Scientist: The target is a DUF4258 domain-containing protein from Pseudomonadota, with this sequence: MKLGIVSSHARMSMKRRGIPPLALETLFAYGRIEHAPHGSRVVYFSRVGKAALSKLHPPKQIDRWADMYAVLDPQNEVITVGYRTNRIRRH

The starting nanobody, numbered sequentially along its chain, is: EVQLVESGGGVVQPGGSLRLSCVASRITSSLALMAWYRQTPGNQRDWLATINLAGNTNYADSVKGRFTVSRDNAKNTVYLQMNSLRPEDTALYYCRDSFGNYWGQGTLVTVSS

Computed backbone of the complex, before any changes:
Amino acid sequence: MKLGIVSSHARMSMKRRGIPPLALETLFAYGRIEHAPHGSRVVYFSRVGKAALSKLHPPKQIDRWADMYAVLDPQNEVITVGYRTNRIRRH
Amino acid sequence: EVQLVESGGGVVQPGGSLRLSCVASRITSSLALMAWYRQTPGNQRDWLATINLAGNTNYADSVKGRFTVSRDNAKNTVYLQMNSLRPEDTALYYCRDSFGNYWGQGTLVTVSS
């Protein structure tokens, strides 16, 4: 699968962290998208999204991806992909 | 390779409504994050709205409350319902498969009295 709008920095981070394209695609398909300052957006799996995801994928795969997040710039391009350390946001 | 075709553009009076459609074919991706953009002459394309596969939506401030994005996954179609149209909404409207980075050809919307 092609990673169309992922920046060089984000691609390097994905490779370094072992995040496959399918994981990022799954995050965008089912993740919650929230506005952030300066026109950016953050994409992440919410508690509801994690529950929905578990019905579609093996539990081990879900555990691996559950804390993944992405940041989109104002032009809808991925500039950051990473894992939330512990709890970036309260649930 | 995803092929996207927009339709539904036309000429409408201020205050009017239009519904745009974007039909996807030759689908080699999940269409995980679909988006609408518009472009006026001499300017870059402006992002308007996104909708993901789960149905979560997000809008630019300029169209929030007036435009609604939706999708019919069985038909591989994304819609943009445009209400309360203004002359400044006149533009070429594009559908995009954001993750796969495929664009449609655009459909023209003209809002004039």

Colleague: All structures and binding effects here are model predictions, so experiments could show something different.

Scientist: Does p.Leu33Phe strengthen the nanobody's predicted binding?

Colleague: Yes, it strengthens it. In CDR1, leucine rests against the target's Phe28, while phenylalanine also reaches Ile5, Ile33 and Asn76. The broader ring probably covers this largely hydrophobic patch more fully. This variant becomes the template, the best design so far, on which further swaps are built and judged.

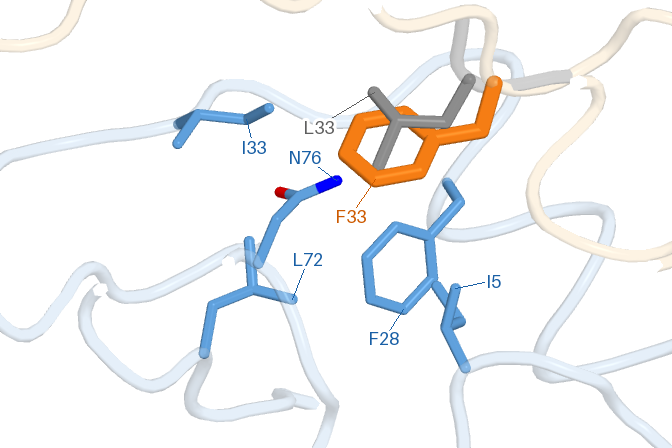
The p.Leu33Phe swap near target Phe28 and Ile33, with the old side chain gray, the new one orange and target residues blue. Dashes in these pictures mark polar contacts in a single prediction; the discussion ignores those that don't recur across predictions.

Scientist: True or false: the variant with p.Phe33Val and p.Asn52Gly would outperform the template in predicted binding.

Colleague: False, it would fall far short, and no reliable bound structure emerges. Valine is much smaller than the ring it replaces. In CDR2, glycine has no side chain to reproduce Asn52's hydrogen bonds to the target backbone at Phe28, Ala29 and Gly31. Either loss could be responsible.

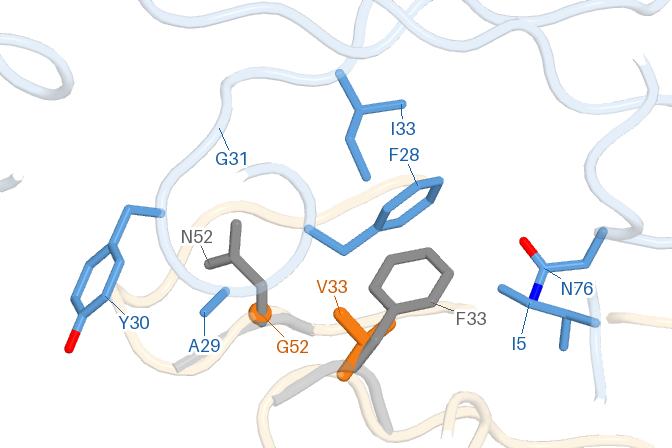
The p.Phe33Val and p.Asn52Gly swaps overlaid on the template's pose, near target Phe28, Ala29 and Gly31.

Scientist: Is predicted binding diminished in the p.Phe33Ser variant?

Colleague: Yes, greatly. Serine only grazes the target's Phe28, and the binder's CDR3 loses its packing against target Gly4 and Ile5. A small polar side chain seems unable to fill this hydrophobic site.

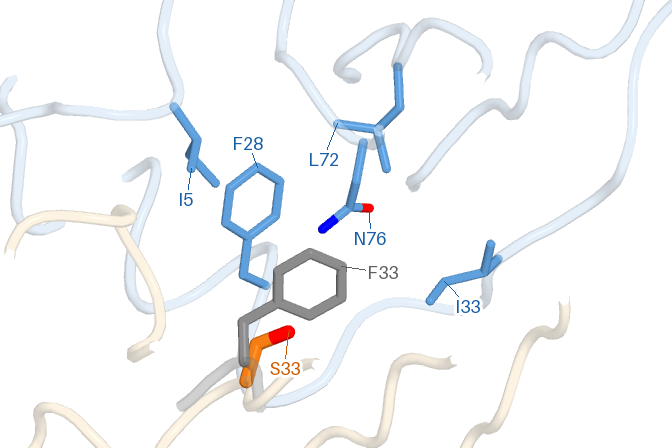
The p.Phe33Ser swap beside target Ile5, Phe28 and Ile33.

Scientist: With p.Leu53Val, is the binder expected to become less sticky toward the target?

Colleague: No, about equally sticky. Either CDR2 residue packs against the target's helical Ala29 and Tyr30 and forms a backbone hydrogen bond with Ala29. That bond needs no particular side chain, which may explain the tolerance. The template keeps leucine.

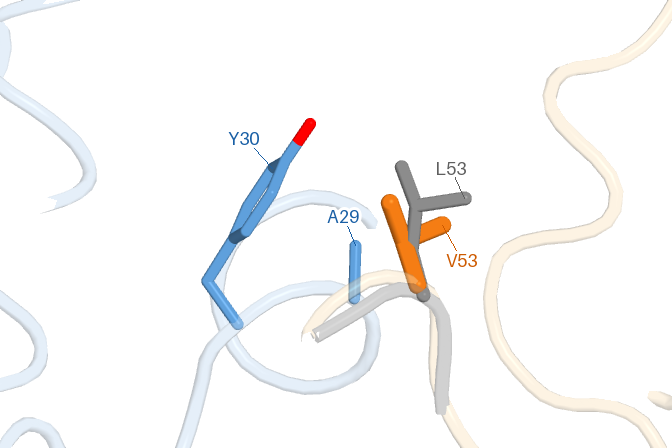
The p.Leu53Val swap beside target Ala29 and Tyr30.

Scientist: Is the p.Asn52Thr variant predicted to bind worse than the template?

Colleague: Yes, it is worse. Threonine leans on the target's Phe28 but loses asparagine's hydrogen bonds, and neighboring binder Leu53 loses its backbone bond to target Ala29. A new bond from binder Thr50 to target Asn76 doesn't make up the difference. Asparagine's amide apparently has the reach and geometry to secure this loop.

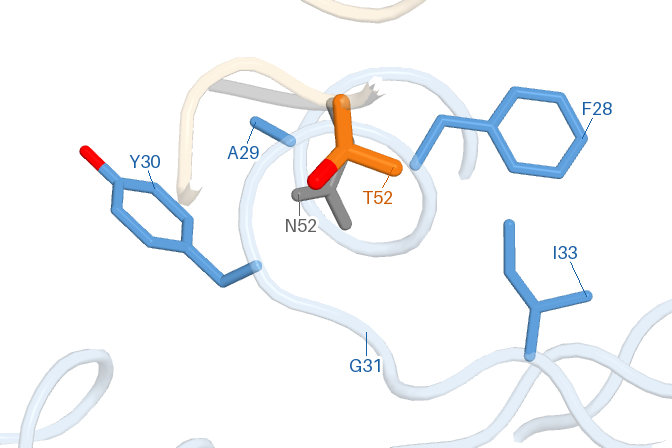
The p.Asn52Thr swap near target Phe28, Ala29 and Gly31.

Scientist: Do p.Ala35Ser and p.Tyr59Asp together strengthen predicted binding?

Colleague: No, it gets weaker. Both old residues only brush the target. Ser35 in CDR1 now hydrogen-bonds to target Asn76, and Asp59 in CDR2 makes a backbone bond with target His35. However, binder Phe33 and Ser98 come away from target Ile5, and binder Asn58 loses a bond to target Arg41. New hydrogen bonds need not bring a net gain, and neither swap can be blamed alone.

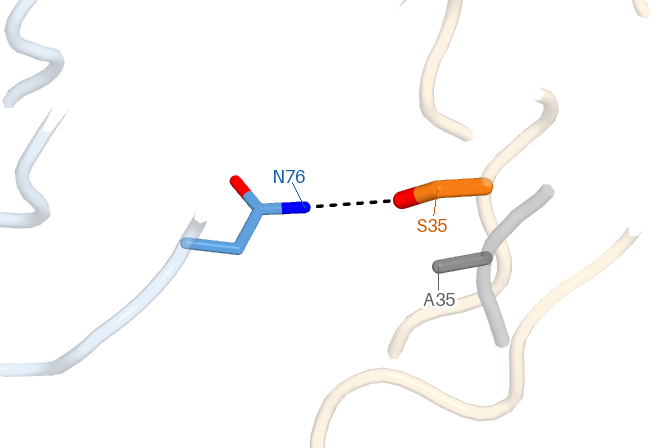
The p.Ala35Ser swap beside target Asn76.

Scientist: True or false: combining p.Asn58Leu and p.Phe99Trp would beat the template in predicted binding.

Colleague: True, it would. In CDR2, Leu58 gives up hydrogen bonds to the target's His35 and Arg41, but packs against both and adds Ile33 and Glu34, all in strands. In CDR3, Trp99 keeps phenylalanine's packing on target Leu3, Leu24, Glu25 and Phe28, though it loses Ile5 and a backbone bond with Gly4. Fuller nonpolar coverage may explain the gain, but the credit belongs to the pair. Both enter the template.

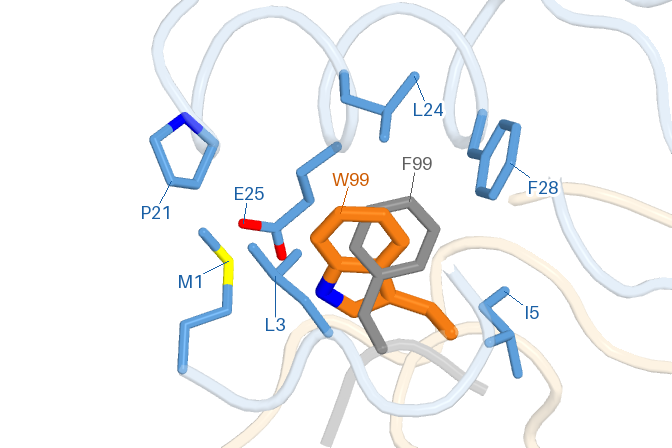
The p.Phe99Trp swap among target Leu3, Leu24, Glu25 and Phe28.

Scientist: Is predicted binding diminished with p.Asn56Gly and p.Leu58Asn?

Colleague: Yes, sharply. In CDR2, Asn56 hydrogen-bonds to the target backbone at Tyr30 and Gly31, whereas glycine makes no lasting contact. Asn58 regains a bond to target His35 but stops packing on it and Glu34. Earlier templates managed with Asn58, so losing Asn56 may matter considerably, though it isn't tested alone.

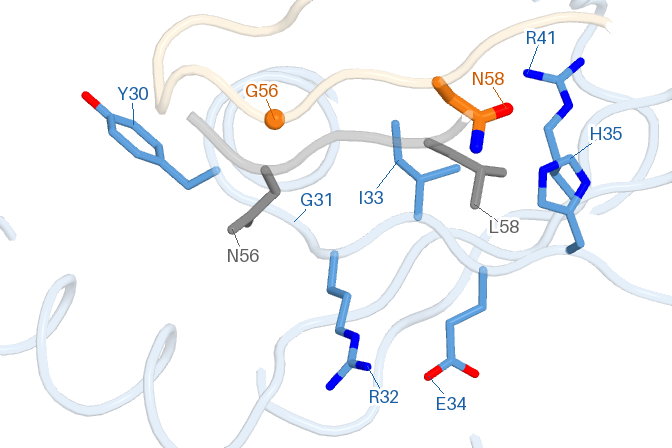
The p.Asn56Gly and p.Leu58Asn swaps along target Tyr30, Gly31, Ile33 and His35.

Scientist: With p.Phe33Leu, does the binder become less sticky in the predictions?

Colleague: No, it stays about as sticky. Phenylalanine now touches the target's Phe28, Ile33, Val43 and Leu72, and leucine keeps only Phe28, so the contacts don't explain the tie. Perhaps the ring's earlier advantage matters less once the binder has Leu58 and Trp99. The template retains Phe33.

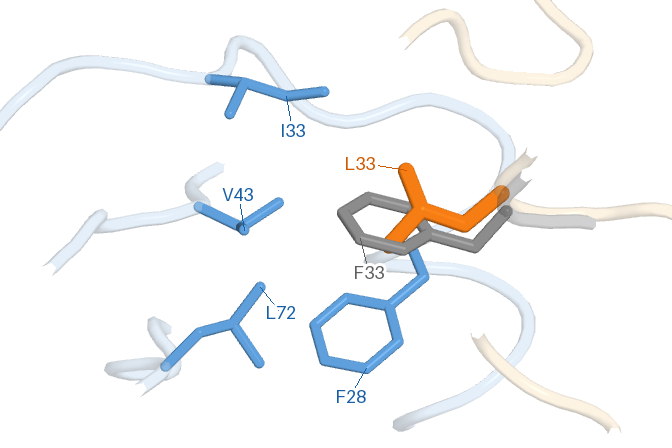
The p.Phe33Leu swap near target Phe28, Ile33, Val43 and Leu72.

Scientist: Is the variant with p.Leu53Pro and p.Leu58Phe a worse predicted binder than the template?

Colleague: Yes, far worse, with no dependable placement on the target. Proline lacks a backbone NH and restricts the loop's shape, which could disrupt the bond to target Ala29. Phenylalanine also puts a rigid ring where leucine fits against the target's strands. Their effects can't be separated here.

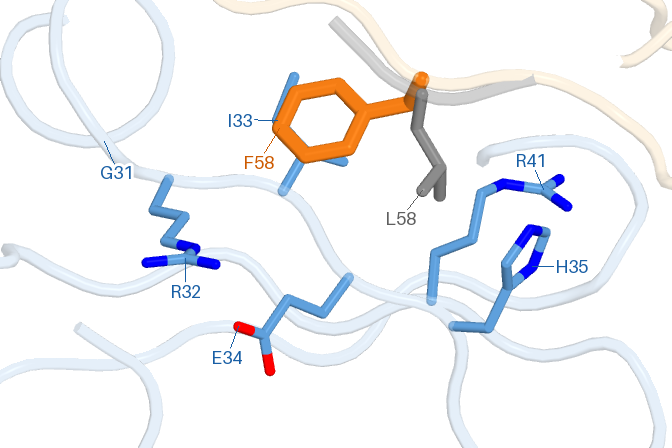
The p.Leu58Phe swap overlaid on the template's pose, near target Ile33, His35 and Arg41.

Scientist: Does pairing p.Leu53Met with p.Trp99Gln strengthen predicted binding?

Colleague: No, it weakens it. Methionine preserves leucine's contacts with target Ala29 and Tyr30. Glutamine keeps target Phe28 and makes a backbone bond with Gly4, but loses Leu3, Leu24 and Glu25. Binder Ser30 also loses its bond to target Glu25. Removing the large aromatic surface is the likelier cause, although both swaps could contribute.

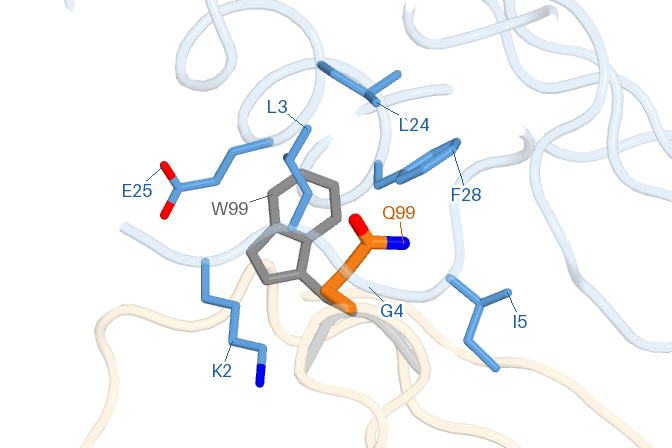
The p.Trp99Gln swap near target Leu3, Gly4, Leu24 and Phe28.

Scientist: True or false: p.Asn52Val with p.Asn56Leu would outperform the template in predicted binding.

Colleague: False, it would do much worse, and the complex has no trustworthy arrangement. Both asparagines hydrogen-bond to the target backbone between Phe28 and Gly31, which neither hydrocarbon side chain can do. Covering those polar groups without giving them partners is probably costly.

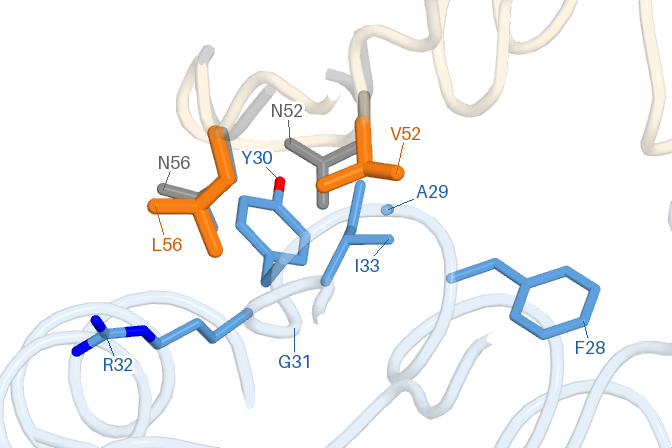
The p.Asn52Val and p.Asn56Leu swaps overlaid on the template's pose, beside target Phe28 through Gly31.

Scientist: Is predicted binding diminished in the variant with p.Leu58Phe and p.Tyr102Val?

Colleague: Yes, diminished. Phe58 keeps the target's Ile33, His35 and Arg41 but loses Glu34, while binder Trp47 and Tyr59 lose contacts with His35. Position 102 in CDR3 has no persistent target contact with either residue. That suggests the ring fits less well than leucine, though an indirect effect of Val102 remains possible.

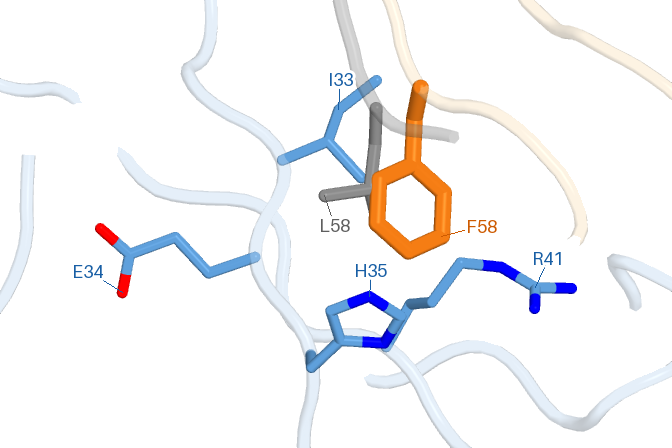
The p.Leu58Phe swap against target Ile33, Glu34, His35 and Arg41.

Scientist: With p.Asn52Lys and p.Leu58Phe, is the binder expected to become less sticky?

Colleague: Yes, much less, and its position on the target is uncertain. Phe58 still allows a defined complex when paired with Val102, so suspicion falls on lysine. Its long, charged side chain is probably a poor substitute for a compact amide against the target backbone.

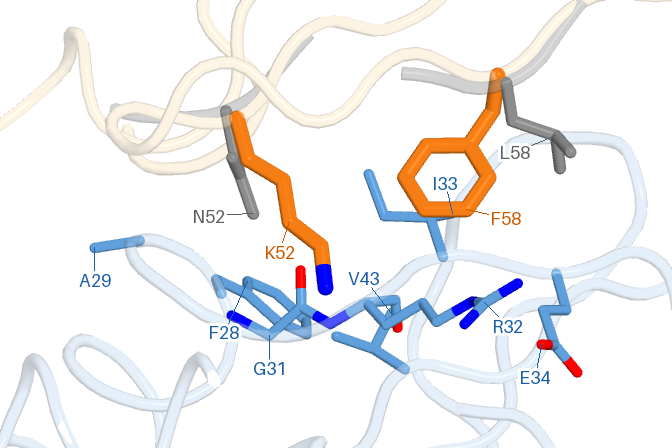
The p.Asn52Lys and p.Leu58Phe swaps overlaid on the template's pose, near target Phe28, Gly31 and Ile33.

Scientist: Is the variant with p.Asn52Asp and p.Leu58Met predicted to bind worse than the template?

Colleague: Yes, far worse, again without a convincing bound structure. Aspartate resembles asparagine in shape, but it is negative and cannot donate hydrogen bonds to the target's backbone carbonyls. That is a plausible cause, though trading Leu58 for the more flexible methionine may also matter.

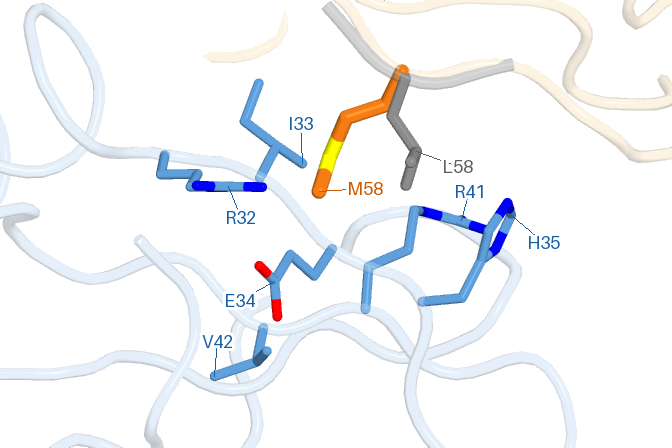
The p.Leu58Met swap overlaid on the template's pose, near target Ile33, His35 and Arg41.

Scientist: Do p.Ser30Gln and p.Ser98Ile strengthen predicted binding?

Colleague: Yes, they do. In CDR1, Gln30 loses serine's hydrogen bond to target Glu25 and only skims Glu25, Ala29 and Tyr30. In CDR3, Ser98 lightly touches target Ile5 and Asn76, whereas isoleucine packs against Asn76. That added packing could explain the gain, but neither swap is isolated. Both are kept.

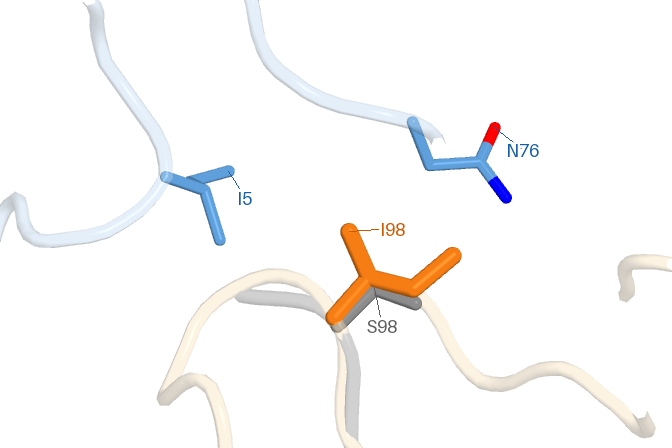
The p.Ser98Ile swap near target Ile5 and Asn76.

Scientist: Which design comes out best overall?

Colleague: That last variant, carrying p.Ser30Gln, p.Leu33Phe, p.Asn58Leu, p.Ser98Ile and p.Phe99Trp. It is predicted to bind far better than the starting nanobody, with a confidently modelled interface. Its sequence is: EVQLVESGGGVVQPGGSLRLSCVASRITSQLAFMAWYRQTPGNQRDWLATINLAGNTLYADSVKGRFTVSRDNAKNTVYLQMNSLRPEDTALYYCRDIWGNYWGQGTLVTVSS

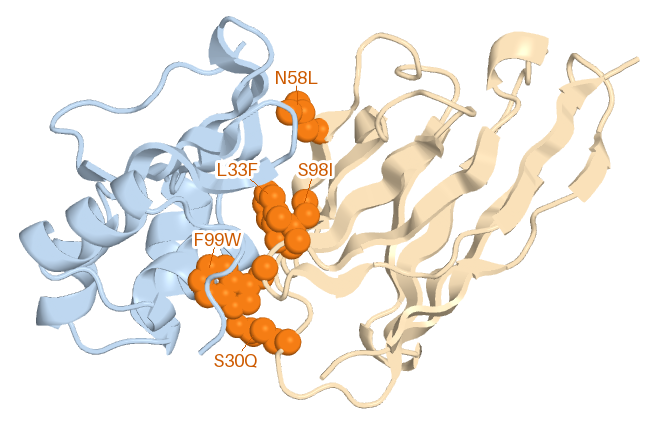
The final complex, with the target pale blue, the binder pale orange and side chains that differ from the start as orange spheres.

Scientist: So what does this target want from a binder?

Colleague: The predictions favor precise hydrogen bonding flanked by hydrophobic packing. The binder's Asn52 and Asn56 bond to the target backbone from Phe28 to Gly31, and the backbones of binder Leu53 and Ala54 bond with target Ala29. Every variant replacing either asparagine fares worse, although only p.Asn52Thr is tested alone.

For packing, they favor a sizable hydrophobe at binder position 33 against target Phe28, with phenylalanine ahead of or level with leucine depending on the background. Leucine at 58 suits the target's Ile33, His35 and Arg41, and a large aromatic at 99 suits its Leu3, Leu24 and Phe28. Binder Ile98 against target Asn76 is also favored, at least alongside Gln30, and position 53 accepts valine as well as leucine.

The predictions argue against serine at binder position 33 and against giving up the CDR2 asparagines. On evidence from paired swaps only, they also discourage proline at 53, phenylalanine at 58 and glutamine at 99.